The target is glutamyl-tRNA synthetase from Sordariomycetidae, possibly just one domain of it.

Target sequence: MTRWLGLREPAASPALQLACRAQHFRRWELPRSSYPMTRAGYLTWRAKQKAQAAAQVAELLSSSADIQPPLPPEEVERVAALVRKEDLKNNDETQALEDVACLVFLDDQFDEFEKKSEIDEEKMVGILRKTWAKMTEKGRELALGMELSERAKALIGKALESENQS

Starting minibinder sequence: QEDEYLEDLWEELAAFEIFLENLVDDDDDPDDPDDPRDFSSLYSSVESEFRNSKDAKRVYERSLFEALSKIRNKQ

Structure prediction before any mutation:
């Protein structure tokens, strides 16, 4: 995460750097199995994870005796808002975090998820197309410079050729 | 080494979120055969490995405090 943030936004604000380190904070404490195994249960689980992570990071940054001098409350709220992915369409810092997550996915994790998931090639191509579509131009530029496996290159190539306007 | 391992799991969780968002959140078809239940086991596996680490909370908190310390030392 940090390496890709350094490439994506070399002048990243303190709040953006902290949010990048903290965005998955304690998410393992809210297991998927605690929610109904339905689409609605999944969506509720995802919303709760984001809200919980943001709240816990804000509490940690506000109350930790290890942080001296204390962070200003407005800086704590800026970090929490980024962890919640607030205003993704309009906030450049939130978009940078999303780019970084997409870059990590494409870099080393895609091949493993394909193997573990047993999803067919057509579905994986669709996932890659959607991943590419949500990235900013800066994120896409970094992705084009990646060293990818021959399998990943082939599927990305299909995703870019098969992109529809509908 | 343990800290590096937990950081790799952290990146796997981040990547898995992108995977799930693109699989589920863009699908408006109520008859979609790809139920997110089928893929949440991958997430649960990574969660379980991370949760079994007695140092997971410490590693995340330390990483955050180290980032803040570096930011402040540049000021």
């Amino acid at each position: 995460m940090t390496r890709w943030l350094g490439l994506r936004e070399p002048a990243a604000s303190p709040a953006l750097q902290l949010a990048c380190r903290a965005q998955h904070f304690r998410r393992w404490e809210l297991p998927r199995s605690s929610y109904p195994m339905t689409r609605a249960g999944y969506l509720t689980w995802r919303a709760k994870q984001k809200a919980q992570a943001a709240a816990q990071v804000a509490e940690l940054l506000s109350s930790s005796a290890d942080i001296q001098p204390p962070l200003p409350p407005e800086e704590v709220e800026r970090v929490a808002a980024l962890v919640r992915k607030e205003d993704l369409k309009n906030n450049d810092e939130t978009q940078a975090l999303e780019d970084v997550a997409c870059l990590v996915f494409l870099d080393d994790q895609f091949d493993e998820f394909e193997k573990k998931s047993e999803i067919d090639e057509e579905k994986m191509v669709g996932i890659l197309r959607k991943t590419w579509a949500k990235m900013t131009e800066k994120g896409r530029e970094l992705a084009l410079g990646m060293e990818l496996s021959e399998r990943a290159k082939a599927l990305i190539g299909k995703a870019l050729e098969s992109e529809n306007q509908s | 080494q343990e800290d590096e391992y937990l950081e790799d799991l952290w990146e796997e969780l981040a990547a898995f979120e992108i995977f799930l968002e693109n699989l589920v959140d863009d699908d408006d078809d109520p008859d979609d055969p790809d139920d997110p239940r089928d893929f949440s086991s991958l997430y649960s596996s990574v969660e379980s490995e991370f949760r079994n680490s007695k140092d997971a909370k410490r590693v995340y908190e330390r990483s955050l405090f180290e980032a803040l310390s570096k930011i402040r030392n540049k000021q």

All structures and outcomes here are model predictions, and none comes from an experiment.

In trial 1, the binder is modified through K57R, Y60E and F65I, and its predicted affinity rises. All three lie in helix 3. Arg57 stays near the target's like-charged Arg26, as lysine did, but adds a salt bridge to Glu29. Glu60 keeps the tyrosine's contact with target Phe25 and hydrogen-bonds to the Arg26 backbone. Ile65 retains target Asp66 and Ile67 while giving up Leu60 and Ser64. Better polar pairing may explain the gain, though no substitution is isolated. This variant becomes the running best.

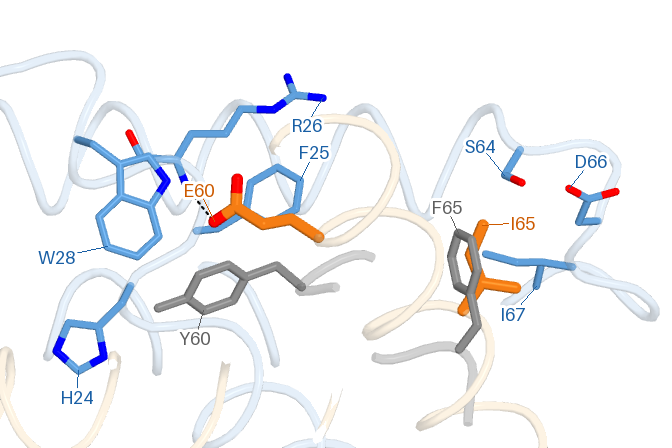
Y60E and F65I near target Phe25, Arg26, Asp66 and Ile67, with old side chains gray, new ones orange and target residues blue. Throughout, dashed lines are the polar contacts of just the one model drawn; only those that persist from model to model count as bonds in the text.

Trial 2: if R51A is introduced, predicted binding stays about the same. Arg51, in helix 2, rests against target Trp28, whereas alanine makes no lasting contact. That interaction appears dispensable, but the substitution is not kept.

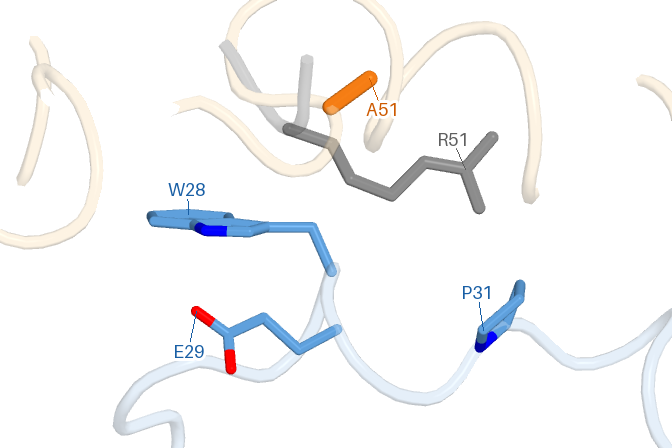
R51A beside target Trp28, Glu29 and Pro31.

Trial 3 sets E21Q against the running best, and predicted binding is a tie. Glu21, in helix 1, forms salt bridges with target Arg46 and Lys134 but lies near the acidic Glu98. Glutamine still touches Arg46 and hydrogen-bonds to Lys134 and Tyr42. Removing the charge removes both attraction and repulsion, which may cancel. Glu21 stays.

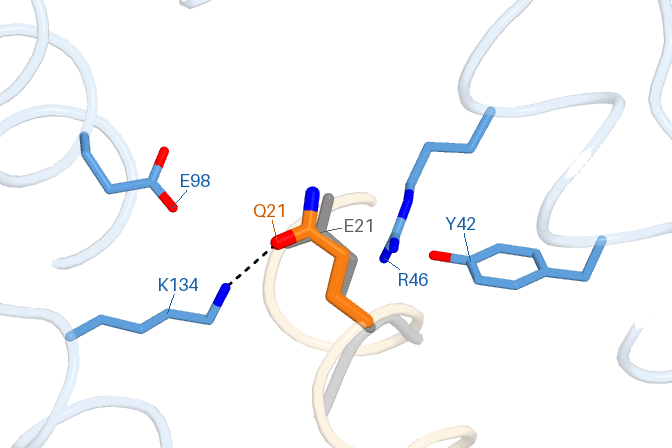
E21Q among target Tyr42, Arg46, Glu98 and Lys134.

In trial 4, the expected effect of S63E, L64Y and I71A is weaker binding. Along helix 3, Glu63 loses the serine's hydrogen bond to target Arg21. Tyr64 keeps the leucine's neighbors and adds target Phe25. Ala71 still reaches target Pro14 but no longer Gln17 or Leu18. The lost bond and reduced packing are both plausible costs, and the set is discarded.

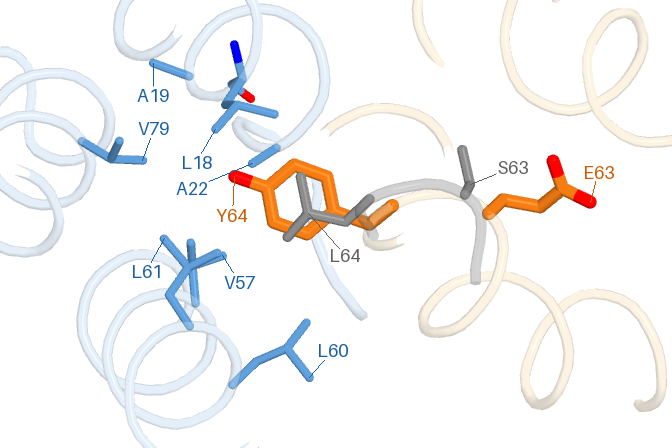
L64Y and S63E near target Leu18, Ala22, Val57 and Leu60.

Trial 5 modifies the binder through E11W, L23Q, F39M and E61D, and its computed affinity holds steady. In helix 1, Trp11 trades target Met1 and Val104 for Arg21, while Gln23 trades packing against Lys123 and Ile127 for a backbone hydrogen bond to Lys130. Met39, in helix 2, meets target Ile119, where phenylalanine only grazed Ser117. Asp61, in helix 3, loses target Phe25 but preserves the salt bridge to Arg26. Gains and losses may offset each other, and none is adopted.

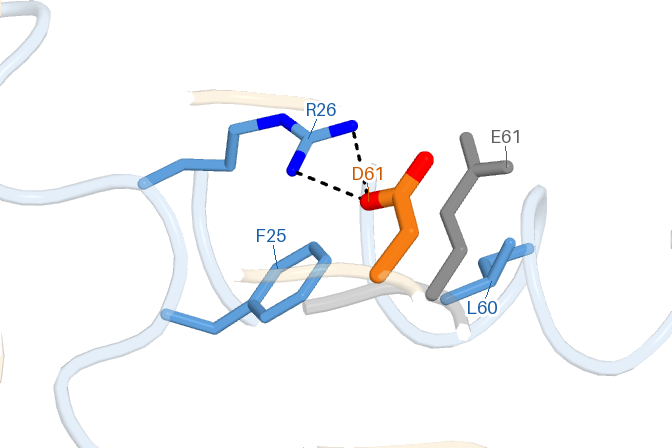
E61D beside target Phe25, Arg26 and Leu60.

Trial 6: if I18V, Y43R, R57F and R72Q are introduced, binding is predicted to weaken. Val18, in helix 1, touches the same target residues as isoleucine: Ala101, Cys102 and Phe105. Arg43, in helix 2, swaps a faint contact with target Trp45 for one with Arg32. Phe57 gains target Trp28 but cannot form the salt bridge to Glu29, and Gln72, in helix 3, loses the arginine's hydrogen bonds to the backbone of target Gln68 and Pro69. These polar losses may be responsible. The running best stands.

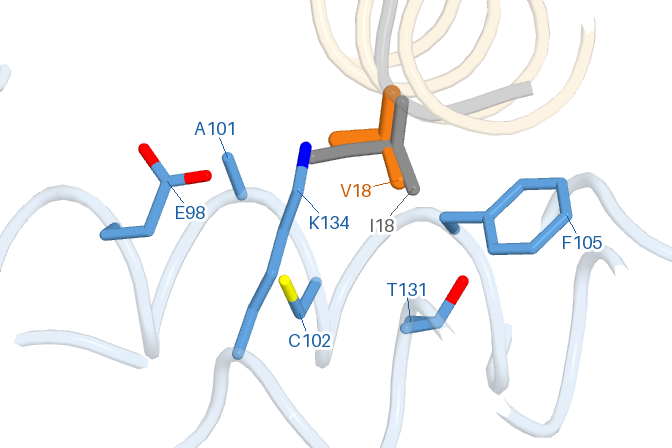
I18V near target Ala101, Cys102 and Phe105.

Trial 7 compares F19I with the running best, and the predicted advantage goes to the variant. Phe19, in helix 1, spans target Phe105, Phe113, Ser117, Ile119 and Ile127. Isoleucine keeps the phenylalanines, adds Gln109 and releases the rest. Nearby, binder Ile18 gains target Met1 and Val104, and binder Leu20 gains Arg46. The smaller, still hydrophobic side chain may let the helix seat itself better. F19I is carried forward.

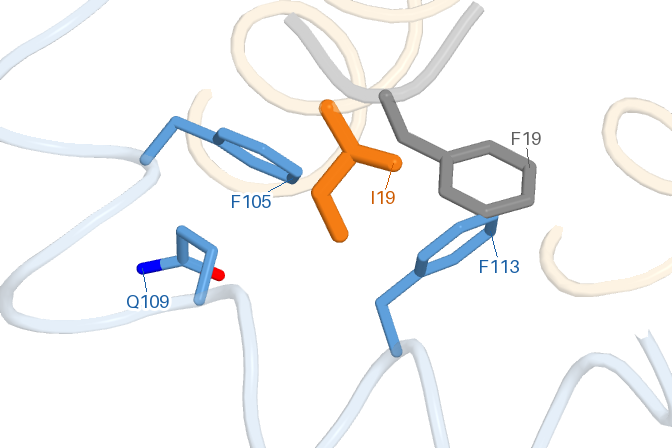
F19I against target Phe105, Gln109 and Phe113, with the old binder superimposed on the new pose.

In trial 8, the likely effect of D26Q is weaker computed binding. Asp26, in the loop after helix 1, only brushes target Lys50, and glutamine lightly touches Arg39 and Leu43 instead. Such faint contacts explain little, although a negative charge may suit these basic surroundings. Asp26 is retained.

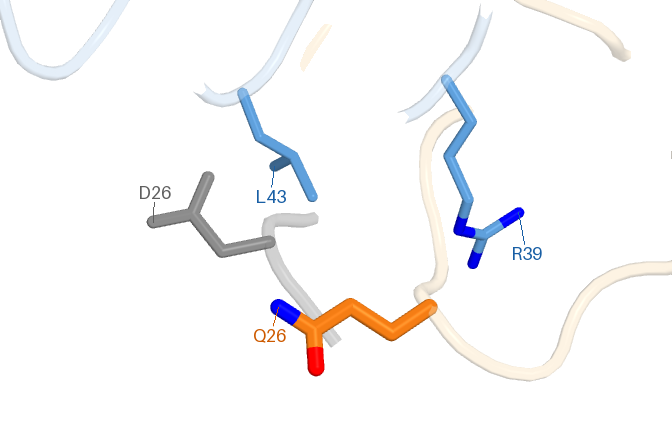
D26Q near target Arg39 and Leu43, with the old binder superimposed on the new pose.

In trial 9, the binder is altered through E21R, and its predicted affinity falls. In the current pose, Glu21 forms salt bridges with target Arg27 and Lys85 and hydrogen-bonds to His24 and Lys134. Arginine pairs with target Glu98 but brings positive charge close to Arg46, Lys85 and Lys134. Since neutral glutamine was tolerated, repulsion is a better explanation than the loss of the acid. The substitution is dropped.

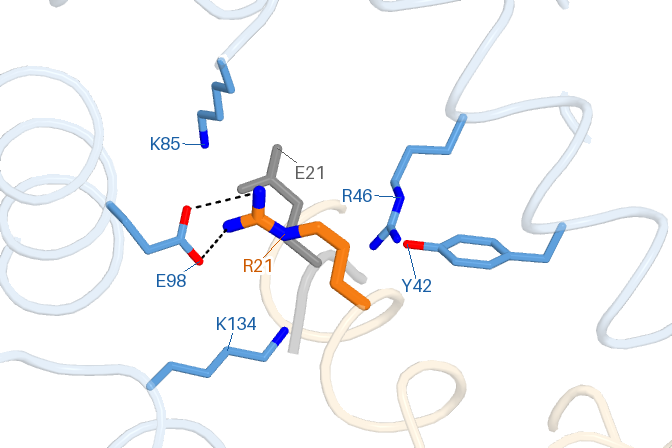
E21R among target Arg46, Lys85, Glu98 and Lys134, with the old binder superimposed on the new pose.

Trial 10: if L68A is introduced, modelled binding weakens. Leu68, in helix 3, lies against target Leu18, Ile67 and Leu71. Alanine no longer reaches Leu71 and probably leaves this hydrophobic patch underfilled, so the leucine stays.

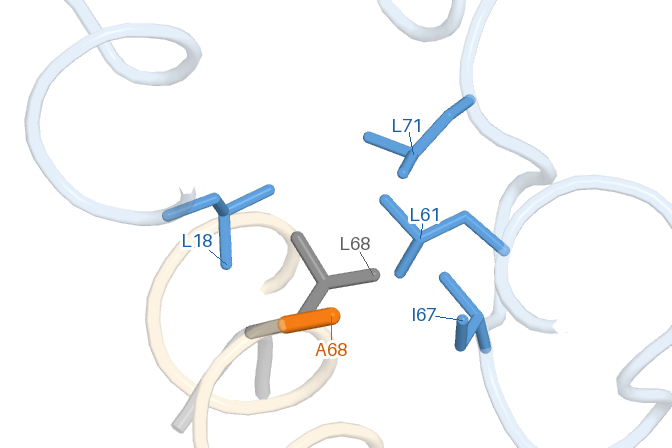
L68A facing target Leu18, Ile67 and Leu71.

Trial 11 weighs I18Y against the running best, and predicted binding favors the variant. Ile18 touches target Met1, Val104 and Phe105. Tyrosine contacts Ala101 and Val104 and hydrogen-bonds to Gln23, while binder Trp10 gains target His24. A ring with a polar tip can serve both the nonpolar surface and its polar edge, which may explain the improvement. I18Y joins the running best.

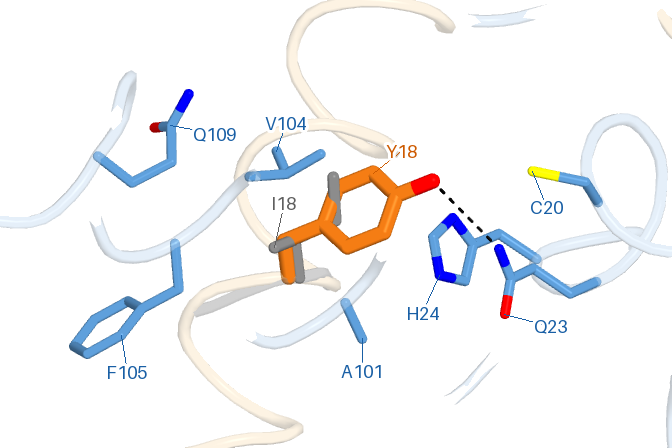
I18Y near target Gln23, Ala101, Val104 and Phe105.

In trial 12, the expected effect of D34A, D38S, L64D and R72K is far weaker binding. The model cannot place this variant reliably, so only the old contacts are informative. The loop residues Asp34 and Asp38 had little or no contact with the target, and Arg72 bonded to the backbone of target Pro69. Leu64 nestled among target Leu18, Arg21, Ala22, Phe25, Val57 and Leu60. Putting a charge in that largely hydrophobic site is the leading suspect, though it is not tested alone. None is kept.

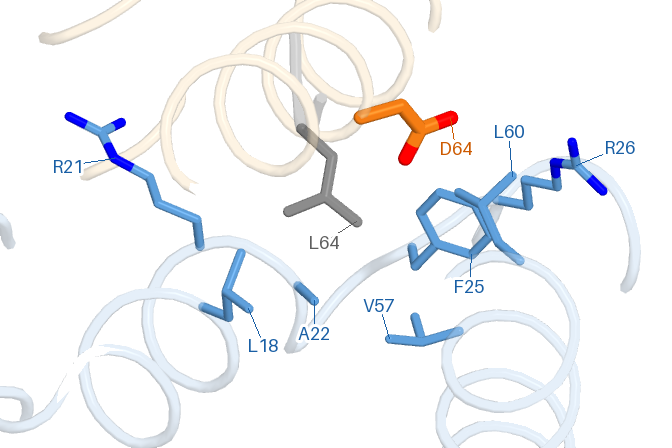
L64D with target Leu18, Ala22, Phe25, Val57 and Leu60.

Trial 13 changes the binder through F16L, D28E and P36I, and its predicted affinity holds steady. Position 16, in helix 1, has no persistent target contact with either side chain. In the loop, Glu28 loses the aspartate's salt bridge to target Arg39, while Ile36 touches Thr38 and Arg39 in place of the proline's partner, Tyr42. These changes may balance out, and the running best is unchanged.

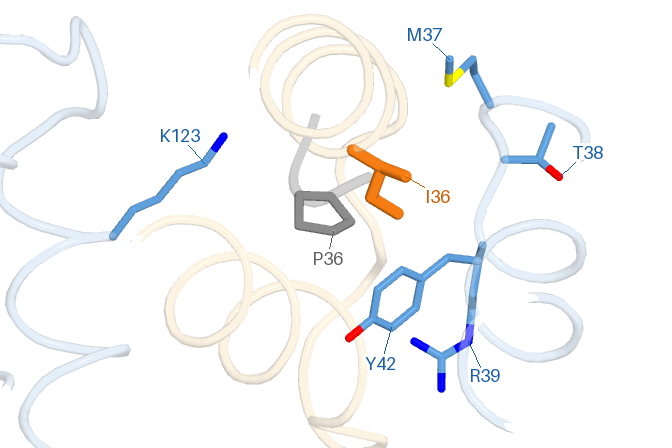
P36I near target Thr38, Arg39 and Tyr42.

Trial 14: if A15G is introduced, binding is expected to stay about the same. Alanine and glycine alike only skim target Gln109 from helix 1, so the methyl group seems to contribute little. Ala15 remains.

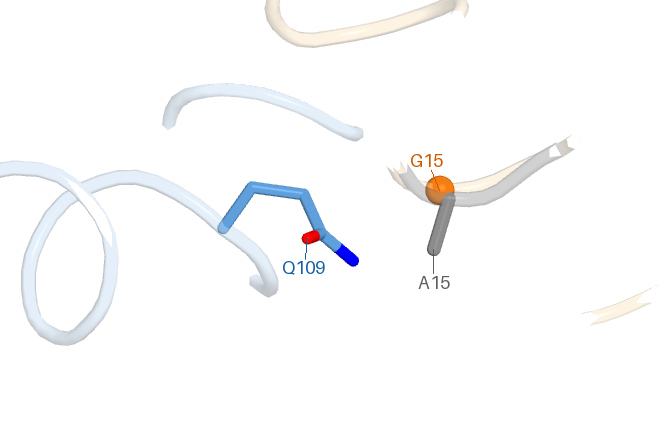
A15G beside target Gln109.

Trial 15 sets A15T, E21Q, F39V and S40T against the running best, with the predicted advantage to the variant. Thr15 turns a glancing contact with target Gln109 into packing and a backbone hydrogen bond. Gln21 keeps the backbone bond to target Lys134 and adds hydrogen bonds to Gln23 and Lys85. In helix 2, Val39 retains target Phe113 while releasing Ser117 and Ile119, and Thr40 meets Arg32 more fully than serine did. E21Q alone made no clear difference in an earlier background, and the credit cannot be divided here. All four are carried forward.

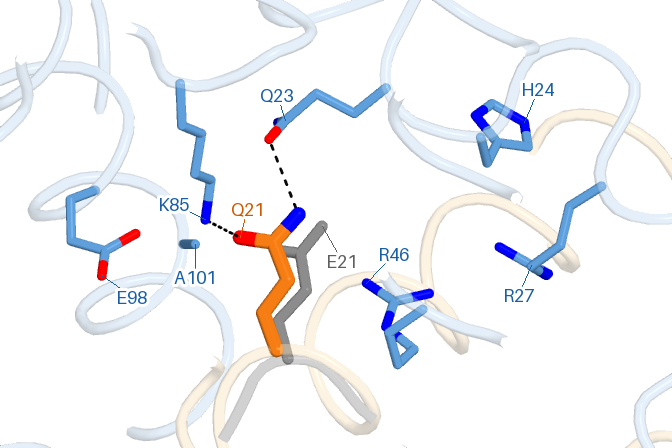
E21Q among target Gln23, Arg46, Lys85 and Glu98.

In trial 16, the likely effect of P36I is much weaker modelled binding. Neither proline nor isoleucine holds a target contact here, so direct interactions do not explain the drop. Farther away, binder Trp10 and Leu13 lose backbone hydrogen bonds to target His24 and Arg27. Proline may help shape the loop, but the same substitution was tolerated with different neighbors in trial 13, so any such role depends on context. Pro36 stays.

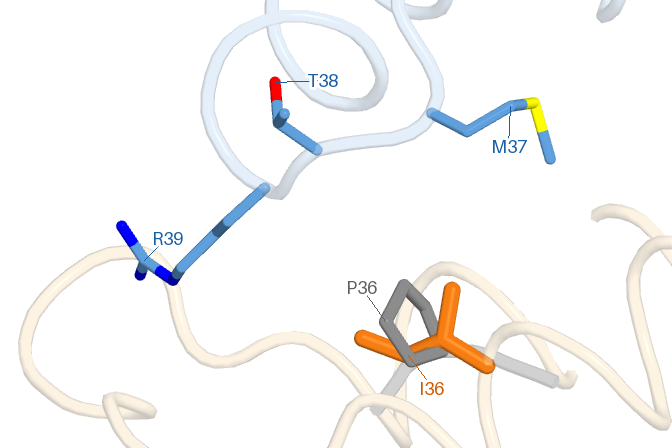
P36I near target Met37, Thr38 and Arg39.

In trial 17, the binder is modified through N22E, and its computed affinity falls. Asn22, in helix 1, touches target Cys102 and Phe105 and hydrogen-bonds to Thr131 and the Ala101 backbone. Glutamate keeps Phe105 and Thr131 and gains a salt bridge to Lys134, but loses Ala101 and Cys102. A carboxylate cannot donate a hydrogen bond to a backbone carbonyl as an amide can, and the salt bridge apparently does not compensate. Asn22 is kept.

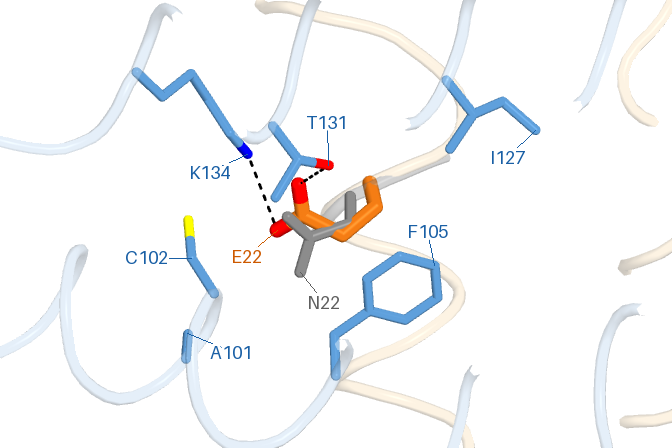
N22E among target Ala101, Cys102, Phe105, Thr131 and Lys134.

The overall best is the design from trial 15, which carries A15T, I18Y, F19I, E21Q, F39V, S40T, K57R, Y60E and F65I. It is predicted to bind far better than the starting design, with a confidently modelled interface.

Final sequence: QEDEYLEDLWEELATFEYILQNLVDDDDDPDDPDDPRDVTSLYSSVESEFRNSKDARRVEERSLIEALSKIRNKQ

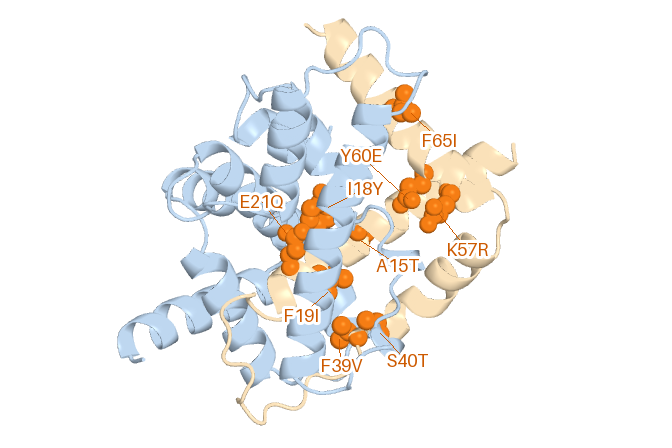
The final complex, with the target pale blue, the binder pale orange and side chains that differ from the start shown as orange spheres.

Against this target, the predictions favor a helix 1 that combines packing with hydrogen bonding. Binder position 18 does well with tyrosine against target Ala101 and Val104, and position 19 prefers isoleucine to phenylalanine against Phe105 and Phe113. Position 22 favors asparagine over glutamate, and position 21 accepts glutamine or glutamate, while arginine there is best avoided.

On helix 3, the predictions favor substantial hydrophobic side chains facing the target patch around Leu18, Leu60 and Ile67. The evidence is direct for binder Leu68, and comes only from combined substitutions for Leu64 and Ile71. With the same caution, binder Arg57 and Glu60 suit the opposite charges of target Glu29 and Arg26. Shrinking the hydrophobic residues or placing a charge among them is best avoided.

In the binder's loop, the predictions favor keeping Asp26, which pairs with target Lys50 in the final model, and Pro36, even though it makes no lasting contact with the target.